Changing a nanobody one step at a time against a DUF3489 domain

The target is a DUF3489 domain-containing protein from Rhodobacterales, and the binder is a nanobody.

Target sequence: MTNTDIQTANGVSATKAVSPKTTRAAQLRQMLTRKSGATIAQIQLAFAWQPHTARAAISSLRKAGAVVERSDTPKGSVYRIVQEDVPQ
Starting binder sequence: EVQLVESGGGLVRAGGSLRLSCAASLRSSGGVINSAGWFRQDPGKEREFVAAIRISDGSTSYPDSVKGRFTISKDNARNAVYLQMNNLKPEDTAVYYCAVLFIYPYSGSIEAYWGQGTQVTVSS

Predicted structure:
């Protein structure tokens, strides 16, 4: 079958890779890698998320192997990824 | 440095409307507003999320308690964010805080700034 004109084809799922390294998960990981980390409110702002969504995203990072530390401060809990290898 | 100036709070009867404004005073160039939002807080309680808008794609989020009644919007030219609050209820009484998240592309820094809060009181 030569529906190749139809190379607009199905399965070009990679087109959703609008910036492969800019997925919401990758953006959250980058945000939490900062020395200051982020509070739930900051995460919610960054992604326009409800608080439960922000907490679920942190949980997903942990399940994927990230070591996410929580520190309680007078301004709220701060979440930060503990880096074993410090990237340049 | 960034300073946020909130306005538009006050006393209103139930069923009424208010429009909150939050204007960012930019002293430093190079920063771009990534997101803005509104939170509210009763004394002694944690801040409650009210609305957020992500500037890059216009995505918004609201909790069910205000969805359909509150609308967040932005004015990029003035670095301002608005919260239109319609059909107000006594339960909406709180101090409302705006917040803005800046990204500084060259340094990669991400900074959040908070307003001082404006009181909204809804009487029965």
């Amino acid at each position: 079958m030569t529906n190749t004109d139809i190379q607009t084809a199905n399965g070009v799922s990679a087109t959703k890779a609008v910036s492969p390294k800019t997925t919401r998960a990758a953006q959250l990981r980058q945000m939490l890698t900062r020395k200051s980390g982020a509070t739930i409110a900051q995460i919610q702002l960054a992604f326009a998320w409800q608080p439960h969504t922000a907490r679920a995203a942190i949980s997903s990072l942990r399940k994927a192997g990230a070591v996410v530390e929580r520190s309680d401060t007078p301004k709220g809990s701060v979440y930060r990824i503990v880096q074993e290898d410090v990237p340049q | 440095e960034v300073q946020l100036v909130e306005s538009g709070g006050g006393l209103v009867r139930a069923g009424g409307s208010l429009r909150l404004s939050c204007a960012a005073s930019l002293r430093s160039s190079g920063g771009v507003i990534n997101s803005a939002g509104w939170f509210r807080q009763d004394p002694g309680k944690e801040r409650e999320f009210v609305a957020a808008i992500r500037i890059s794609d216009g995505s918004t989020s609201y909790p069910d308690s205000v969805k359909g009644r509150f609308t967040i919007s932005k004015d990029n030219a003035r670095n301002a964010v608005y919260l239109q609050m319609n059909n107000l209820k006594p339960e909406d009484t709180a101090v409302y805080y705006c917040a803005v998240l800046f990204i500084y592309p060259y340094s990669g820094s991400i900074e959040a700034y908070w307003g001082q809060g404006t009181q909204v009181t809804v009487s029965s």

Structure prediction supplies both the poses and the binding verdicts below; nobody has measured any of them.

The target's site mixes helix and loop. Its helices offer a nonpolar patch (Met31, Ala41, Leu45, Ala46, Pro51), polar Gln42 and Gln44, and positive Arg24 and Arg55. Its loops add Arg34, Ala48, Trp49 and Gln50. In the starting model, three binder loops and some framework residues meet this surface. Ser35 in the first loop hydrogen-bonds through its side chain to the backbone of the target's Leu45 and Ala46. In the second loop, Ala52 touches Ala48, and Arg54 reaches Gln27 and Phe47 while lying close to the like-charged Arg24. In the third, Leu101 rests on Ala46 and Ala112 on Gln42. Framework residues Phe39 and Phe49 add aromatic surface. Each mutant below starts from the best design so far.

If I introduce S35N/A112L, does predicted binding go down?
Result: No, it is predicted to hold about steady. In the first loop, Asn35 still touches the target's Leu45 but loses serine's hydrogen bonds. In the third, Leu112 keeps Gln42 and adds Ala41. The pose shifts, and Ala52 and Arg54 lose contacts. Gains and losses may roughly cancel. Neither replacement is kept.

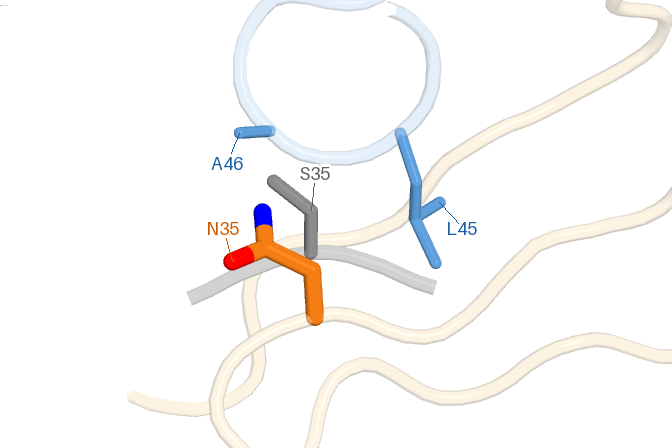
Close-up of S35N, with the old side chain gray, the new one orange, and the target's Leu45 and Ala46 blue. Dashes in these pictures mark polar contacts in a single prediction; the description keeps to bonds found in a majority of the models.

Is R54W/L101A something I'd regret ordering, binding-wise?
Result: Probably; predicted binding gets much worse. Arg54 and Leu101 both touch the target beforehand, but the model cannot place this mutant with confidence, so its new contacts can't be read. Alanine's smaller nonpolar surface at 101 may contribute, though the pair doesn't separate the two effects. The best design so far stays as it was.

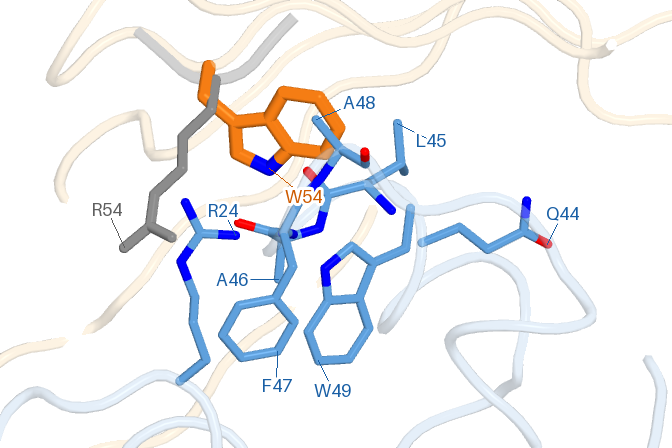
Close-up of R54W laid onto the earlier design's pose, near the target's Arg24, Phe47 and Trp49.

May I ask you to tell me whether the G37Y mutant binds the target less or more avidly than the best design so far?
Result: Less avidly, by a wide margin, according to the prediction. Gly37 sits in the first loop, just grazing the target's Leu45. With tyrosine there, the model finds no pose it trusts. A likely reason is size: a large aromatic side chain replaces almost nothing. Glycine stays.

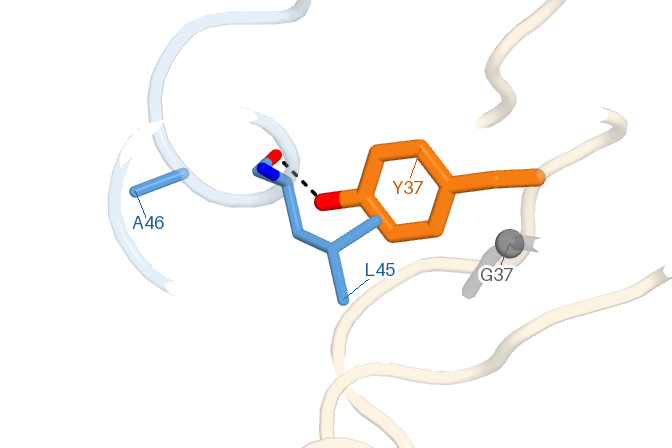
Close-up of G37Y beside the target's Leu45 and Ala46.

Should S35W/R54Y be considered a gain-of-binding mutant?
Result: No, it is predicted to lose binding, and heavily. Ser35 gives up its small hydroxyl, and Arg54 its positive charge, each for a bulky aromatic ring. The resulting pose is too uncertain to interpret. Crowding is a plausible cause, but the two replacements are not separated here. Neither is carried forward.

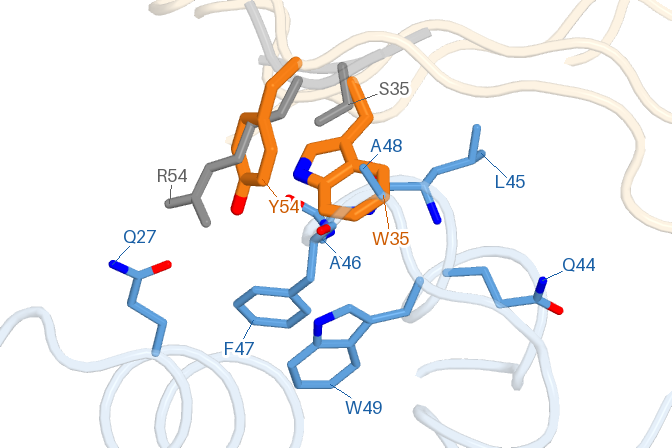
Close-up of S35W and R54Y laid onto the earlier design's pose, near the target's Leu45, Ala46 and Phe47.

Explain what E111D/A112D does to the binding of the binder.
Result: It is predicted to enhance binding. Both residues are in the third loop. Residue 111 has no steady contact with the target before or after. Asp112 still rests on the target's Gln42, as alanine did, and now hydrogen-bonds to it. A polar side chain probably suits this polar neighbor better, though the replacements came together. Both carry forward.

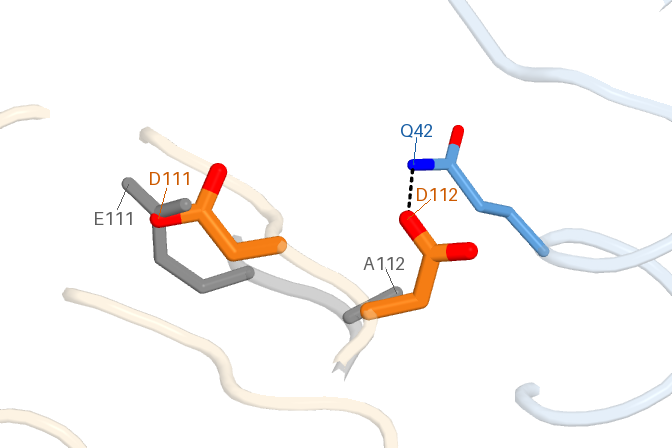
Close-up of E111D and A112D near the target's Gln42, with the old binder laid onto the new pose.

Which better describes the L101T mutant: a stronger binder than the best design so far, or a weaker one?
Result: A weaker one, by prediction. Leu101 now lies against the target's Gln42, Leu45 and Ala46; Thr101 keeps only the last two. The pose shifts, and Phe49 loses its contacts with Trp49 and Gln50. Threonine is smaller and more polar, so it probably offers this patch less nonpolar surface. Leucine stays.

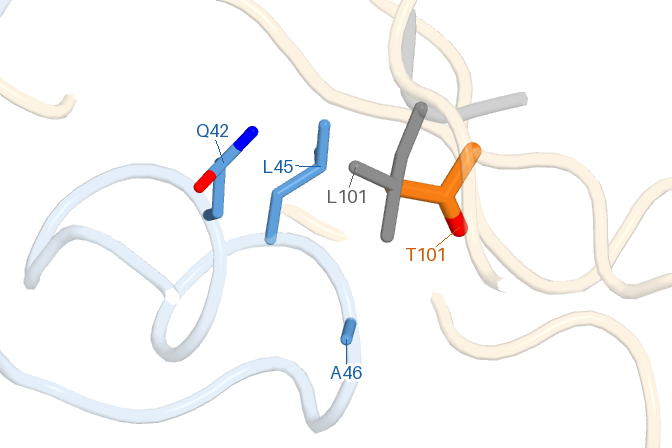
Close-up of L101T beside the target's Gln42, Leu45 and Ala46.

If I introduce R54S/G108Y, does predicted binding go down?
Result: Yes, it is predicted to drop. Arg54 has been hydrogen-bonding to the backbone of the target's Ala46 and touching Phe47; Ser54 holds no steady contact. In the third loop, Tyr108 gains a hydrogen bond from its own backbone to Arg34, which evidently doesn't compensate. Serine is probably too short to replace arginine's reach. Neither replacement is kept.

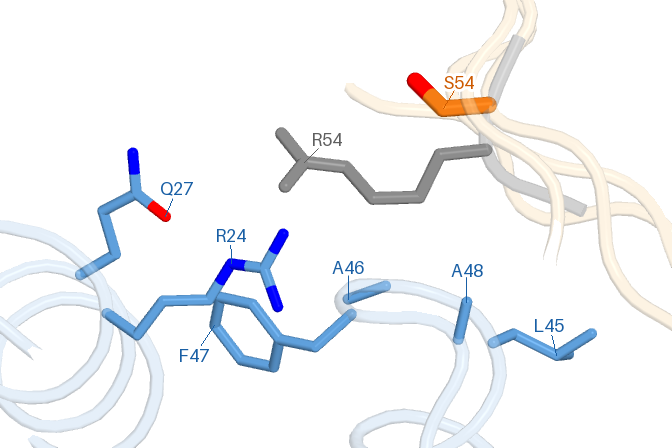
Close-up of R54S near the target's Arg24, Ala46 and Phe47.

Is L101H something I'd regret ordering, binding-wise?
Result: Probably; predicted binding gets much worse. His101 still touches the target's Leu45 and Ala46 but leaves Gln42, while Phe49 loses Trp49 and Pro51 as the pose shifts. Histidine is more polar than leucine, which likely suits this nonpolar patch poorly. Leu101 remains in the best design so far.

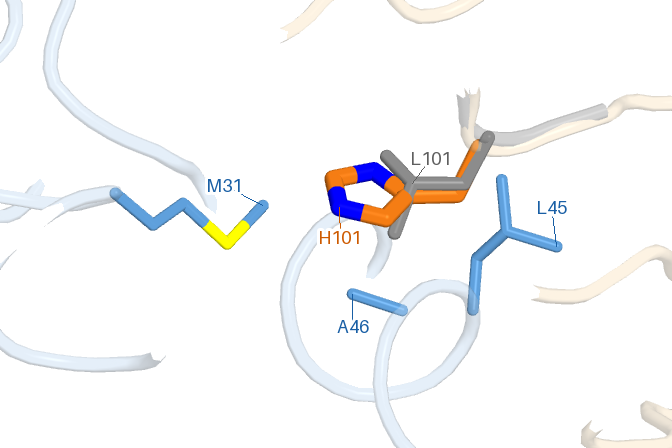
Close-up of L101H near the target's Met31, Leu45 and Ala46, with the old binder laid onto the new pose.

May I ask you to tell me whether the A36V/I110E mutant binds the target less or more avidly than the best design so far?
Result: Less avidly, the prediction says. In the first loop, residue 36 only grazes the target's Leu45 either way. In the third, Glu110 keeps isoleucine's contacts with Met31 and Arg34 and adds a salt bridge to Arg34. Placing a charge against nonpolar Met31 may cost more than that bridge returns. Both replacements are dropped.

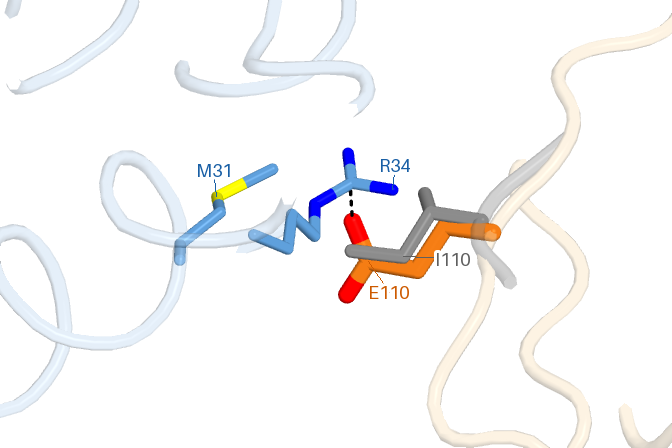
Close-up of I110E beside the target's Met31 and Arg34.

Should S35W/Y106S be considered a gain-of-binding mutant?
Result: No, it is predicted to lose binding by a large margin. Trp35 touches the target's Leu45 and Ala46 but lacks serine's hydrogen bond to the Leu45 backbone. Residue 106, in the third loop, has no steady contact either way. Glu46 gains a salt bridge with Arg55, yet Phe49 and Ala52 lose contacts. Tryptophan's bulk probably disturbs the fit. The best design so far is unchanged.

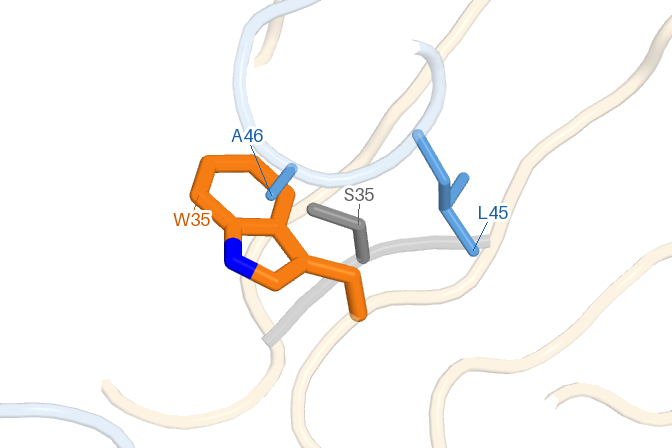
Close-up of S35W beside the target's Leu45 and Ala46.

Explain what N34I/R54Q does to the binding of the binder.
Result: It is predicted to impair binding. Ile34, in the first loop, moves from the edge of the target's Leu45 and Ala46 to Ala14. Gln54 keeps the hydrogen bond to the Ala46 backbone but trades Phe47 for Ala48. Glutamine's shorter, uncharged side chain may be a poorer substitute for arginine, though the pair leaves this open. Neither goes forward.

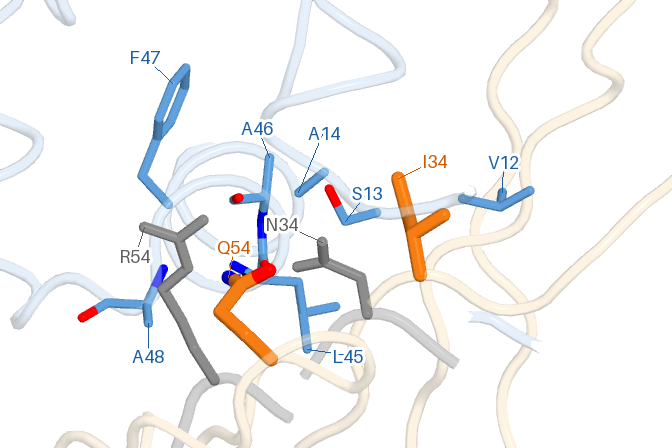
Close-up of N34I and R54Q near the target's Ala14, Ala46 and Ala48.

Which better describes the R54D/Y106T mutant: a stronger binder than the best design so far, or a weaker one?
Result: A weaker one, by prediction. Charge alone might favor aspartate near the target's Arg24, but Asp54 makes no steady contact. Residue 106 makes none before or after. Glu46 gains a salt bridge with Arg55, while Ser35 and Phe49 lose packing. Aspartate is probably too short to reach what arginine reached. Arg54 and Tyr106 stay.

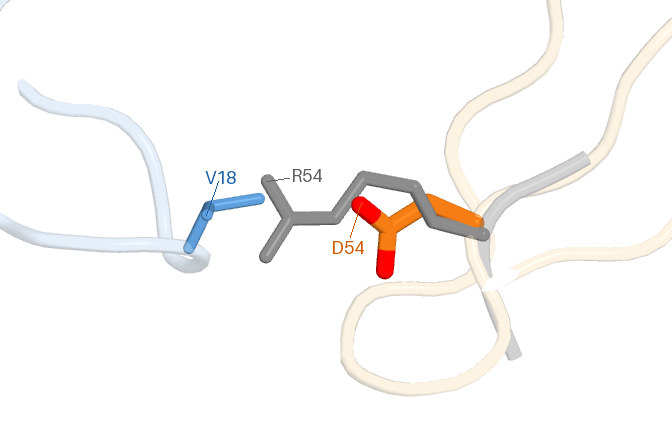
Close-up of R54D near the target's Val18, with the old binder laid onto the new pose.

If I introduce V32L/G37Y, does predicted binding go down?
Result: Yes, it is predicted to drop sharply. Both residues lie in the first loop: Val32 has no steady contact, and the binder's Gly37 only grazes the target's Leu45. The mutant has no reliable pose. Tyrosine's bulk at 37 is again a likely problem, since G37Y alone gives a similar prediction. Neither replacement is adopted.

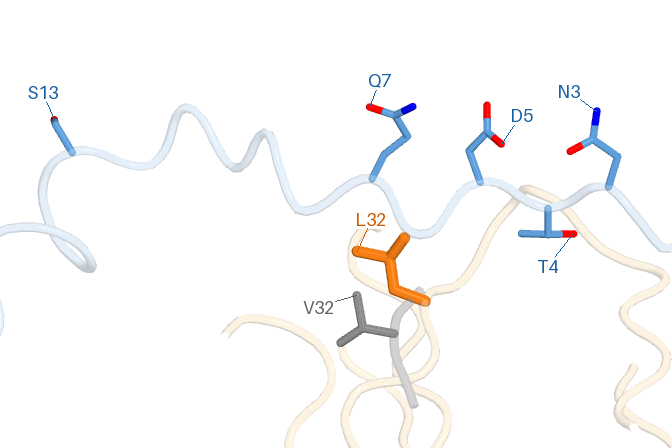
Close-up of V32L near the target's Asn3, Asp5 and Ser13.

Is A52I something I'd regret ordering, binding-wise?
Result: No, it is predicted to improve binding. Ala52, in the second loop, touches only the target's Ala48; Ile52 also reaches Gln44 and Leu45. Ser61 gains a hydrogen bond to Gln50, although Ser35 and Phe49 each lose a contact. The larger nonpolar side chain probably covers more of this surface. Ile52 joins the best design so far.

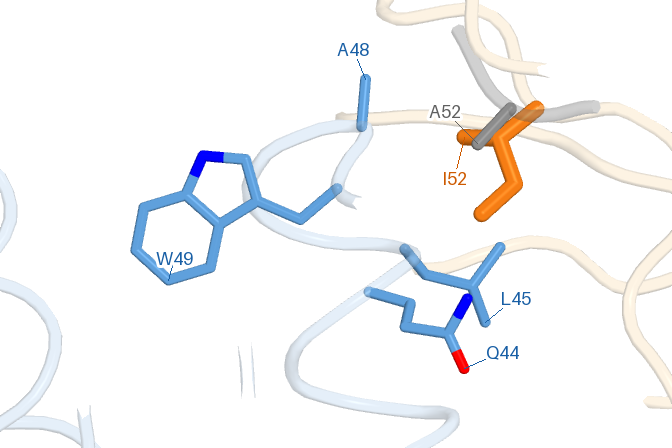
Close-up of A52I near the target's Gln44, Leu45 and Ala48.

May I ask you to tell me whether the I52Y/S61V mutant binds the target less or more avidly than the best design so far?
Result: Far less avidly, according to the prediction. Tyr52 touches only the target's Ala48, giving up Gln44 and Leu45. Val61, also in the second loop, loses serine's contacts, including the hydrogen bond to Gln50, which valine's nonpolar side chain cannot make. Arg54 loses contacts too. The pair doesn't show which replacement matters more. Ile52 and Ser61 stay.

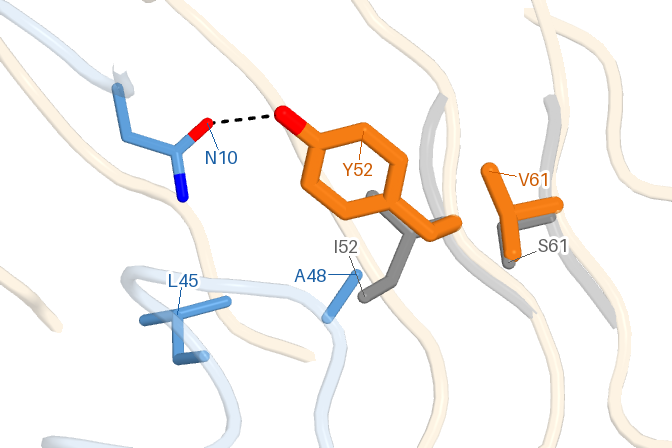
Close-up of I52Y and S61V near the target's Leu45 and Ala48, with the old binder laid onto the new pose.

Should A36T/G37K be considered a gain-of-binding mutant?
Result: No, it is predicted to lose binding heavily. These first-loop neighbors only graze the target's Leu45 beforehand, and the mutant's pose is too uncertain to read. Lysine brings both length and charge to a spot where glycine has no side chain, a plausible cause of trouble. Both original residues stay.

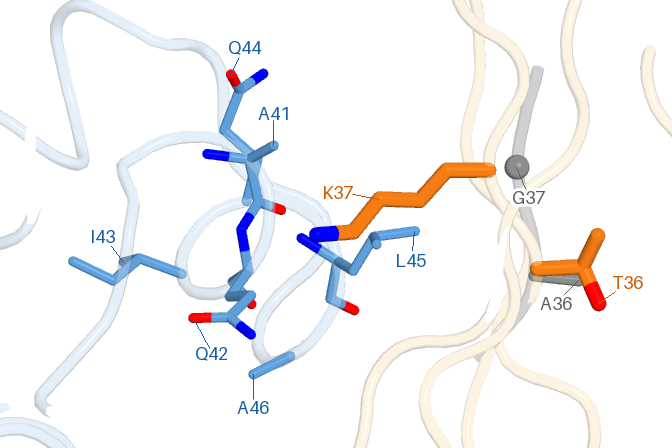
Close-up of A36T and G37K laid onto the earlier design's pose, near the target's Ala41, Leu45 and Ala46.

Explain what N34F/I110L does to the binding of the binder.
Result: It is predicted to enhance binding. Phe34 settles on the target's Ala46, which asparagine only grazed. Leu110 keeps Met31 and adds Gln42, including a hydrogen bond from the binder's own backbone. Glu46 also gains a salt bridge with Arg55 as the pose shifts. The added nonpolar surface at 34 probably helps, but the replacements are not separated. Both carry forward.

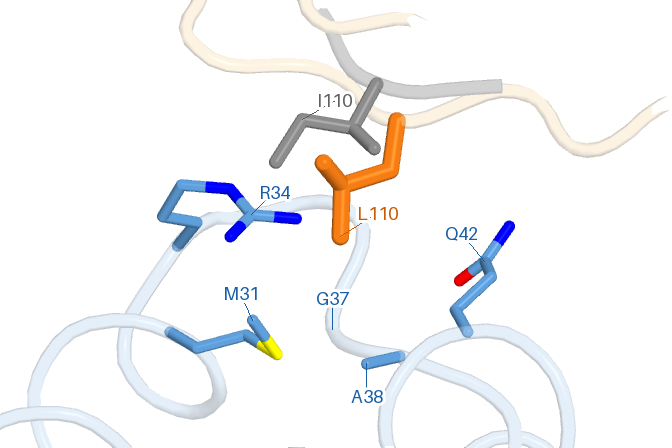
Close-up of I110L near the target's Met31, Arg34 and Gln42, with the old binder laid onto the new pose.

Which better describes the G31L/S109R mutant: a stronger binder than the best design so far, or a weaker one?
Result: A weaker one, by prediction. Leu31, in the first loop, has no steady contact, like the glycine before it. Ser109, in the third, grazed the target's Arg34 and Ser36; Arg109 holds neither. Repulsion between like charges at Arg34 is a possible reason. Glu46 also loses its salt bridge with Arg55. Neither replacement is kept.

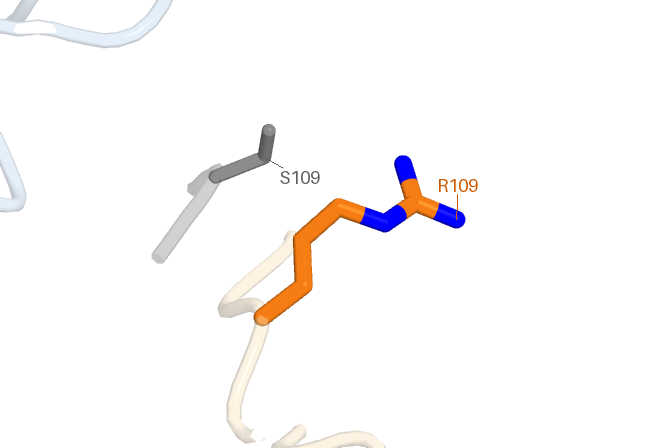
Close-up of S109R, with the old binder laid onto the new pose and no target residue near enough to be drawn.

The overall best design therefore carries N34F, A52I, I110L, E111D and A112D. It is predicted to bind far better than the start, with moderate confidence in its modelled interface.

Final binder sequence: EVQLVESGGGLVRAGGSLRLSCAASLRSSGGVIFSAGWFRQDPGKEREFVAIIRISDGSTSYPDSVKGRFTISKDNARNAVYLQMNNLKPEDTAVYYCAVLFIYPYSGSLDDYWGQGTQVTVSS

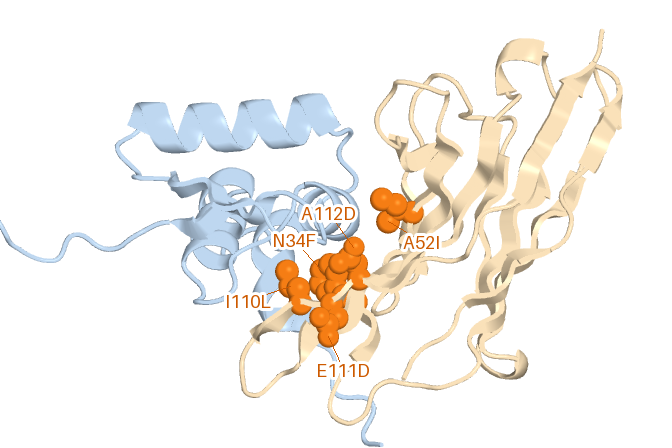
The whole final complex, with the target pale blue, the binder pale orange, and the side chains that differ from the start shown as orange spheres.

What does this target want from a binder? The predictions favor nonpolar side chains over the patch around Leu45 and Ala46. Leu101 is the clearest case: threonine and histidine each weaken predicted binding on their own. Position 52 favors isoleucine over alanine; tyrosine there fares badly, but only alongside S61V. Phe34 and Leu110 arrive together in a better design, so their shares are unknown. Glutamate at 110 goes with a loss despite its salt bridge. Framework residues Phe39 and Phe49, never changed here, supply aromatic surface throughout.

Near the target's Gln42, a polar Asp112 looks favorable, though it came with E111D. Keep Ser35 small: tryptophan appears only in much weaker mutants, while asparagine is roughly neutral in its pair. Keep Gly37, since tyrosine alone is predicted to be very harmful. Keep Arg54 too: every replacement tried accompanies a loss, always with a partner, and its closeness to the target's Arg24 leaves the reason unclear. Finally, don't judge a mutant by one new contact. The salt bridge between Glu46 and the target's Arg55 appears in weaker mutants as well as in the final design.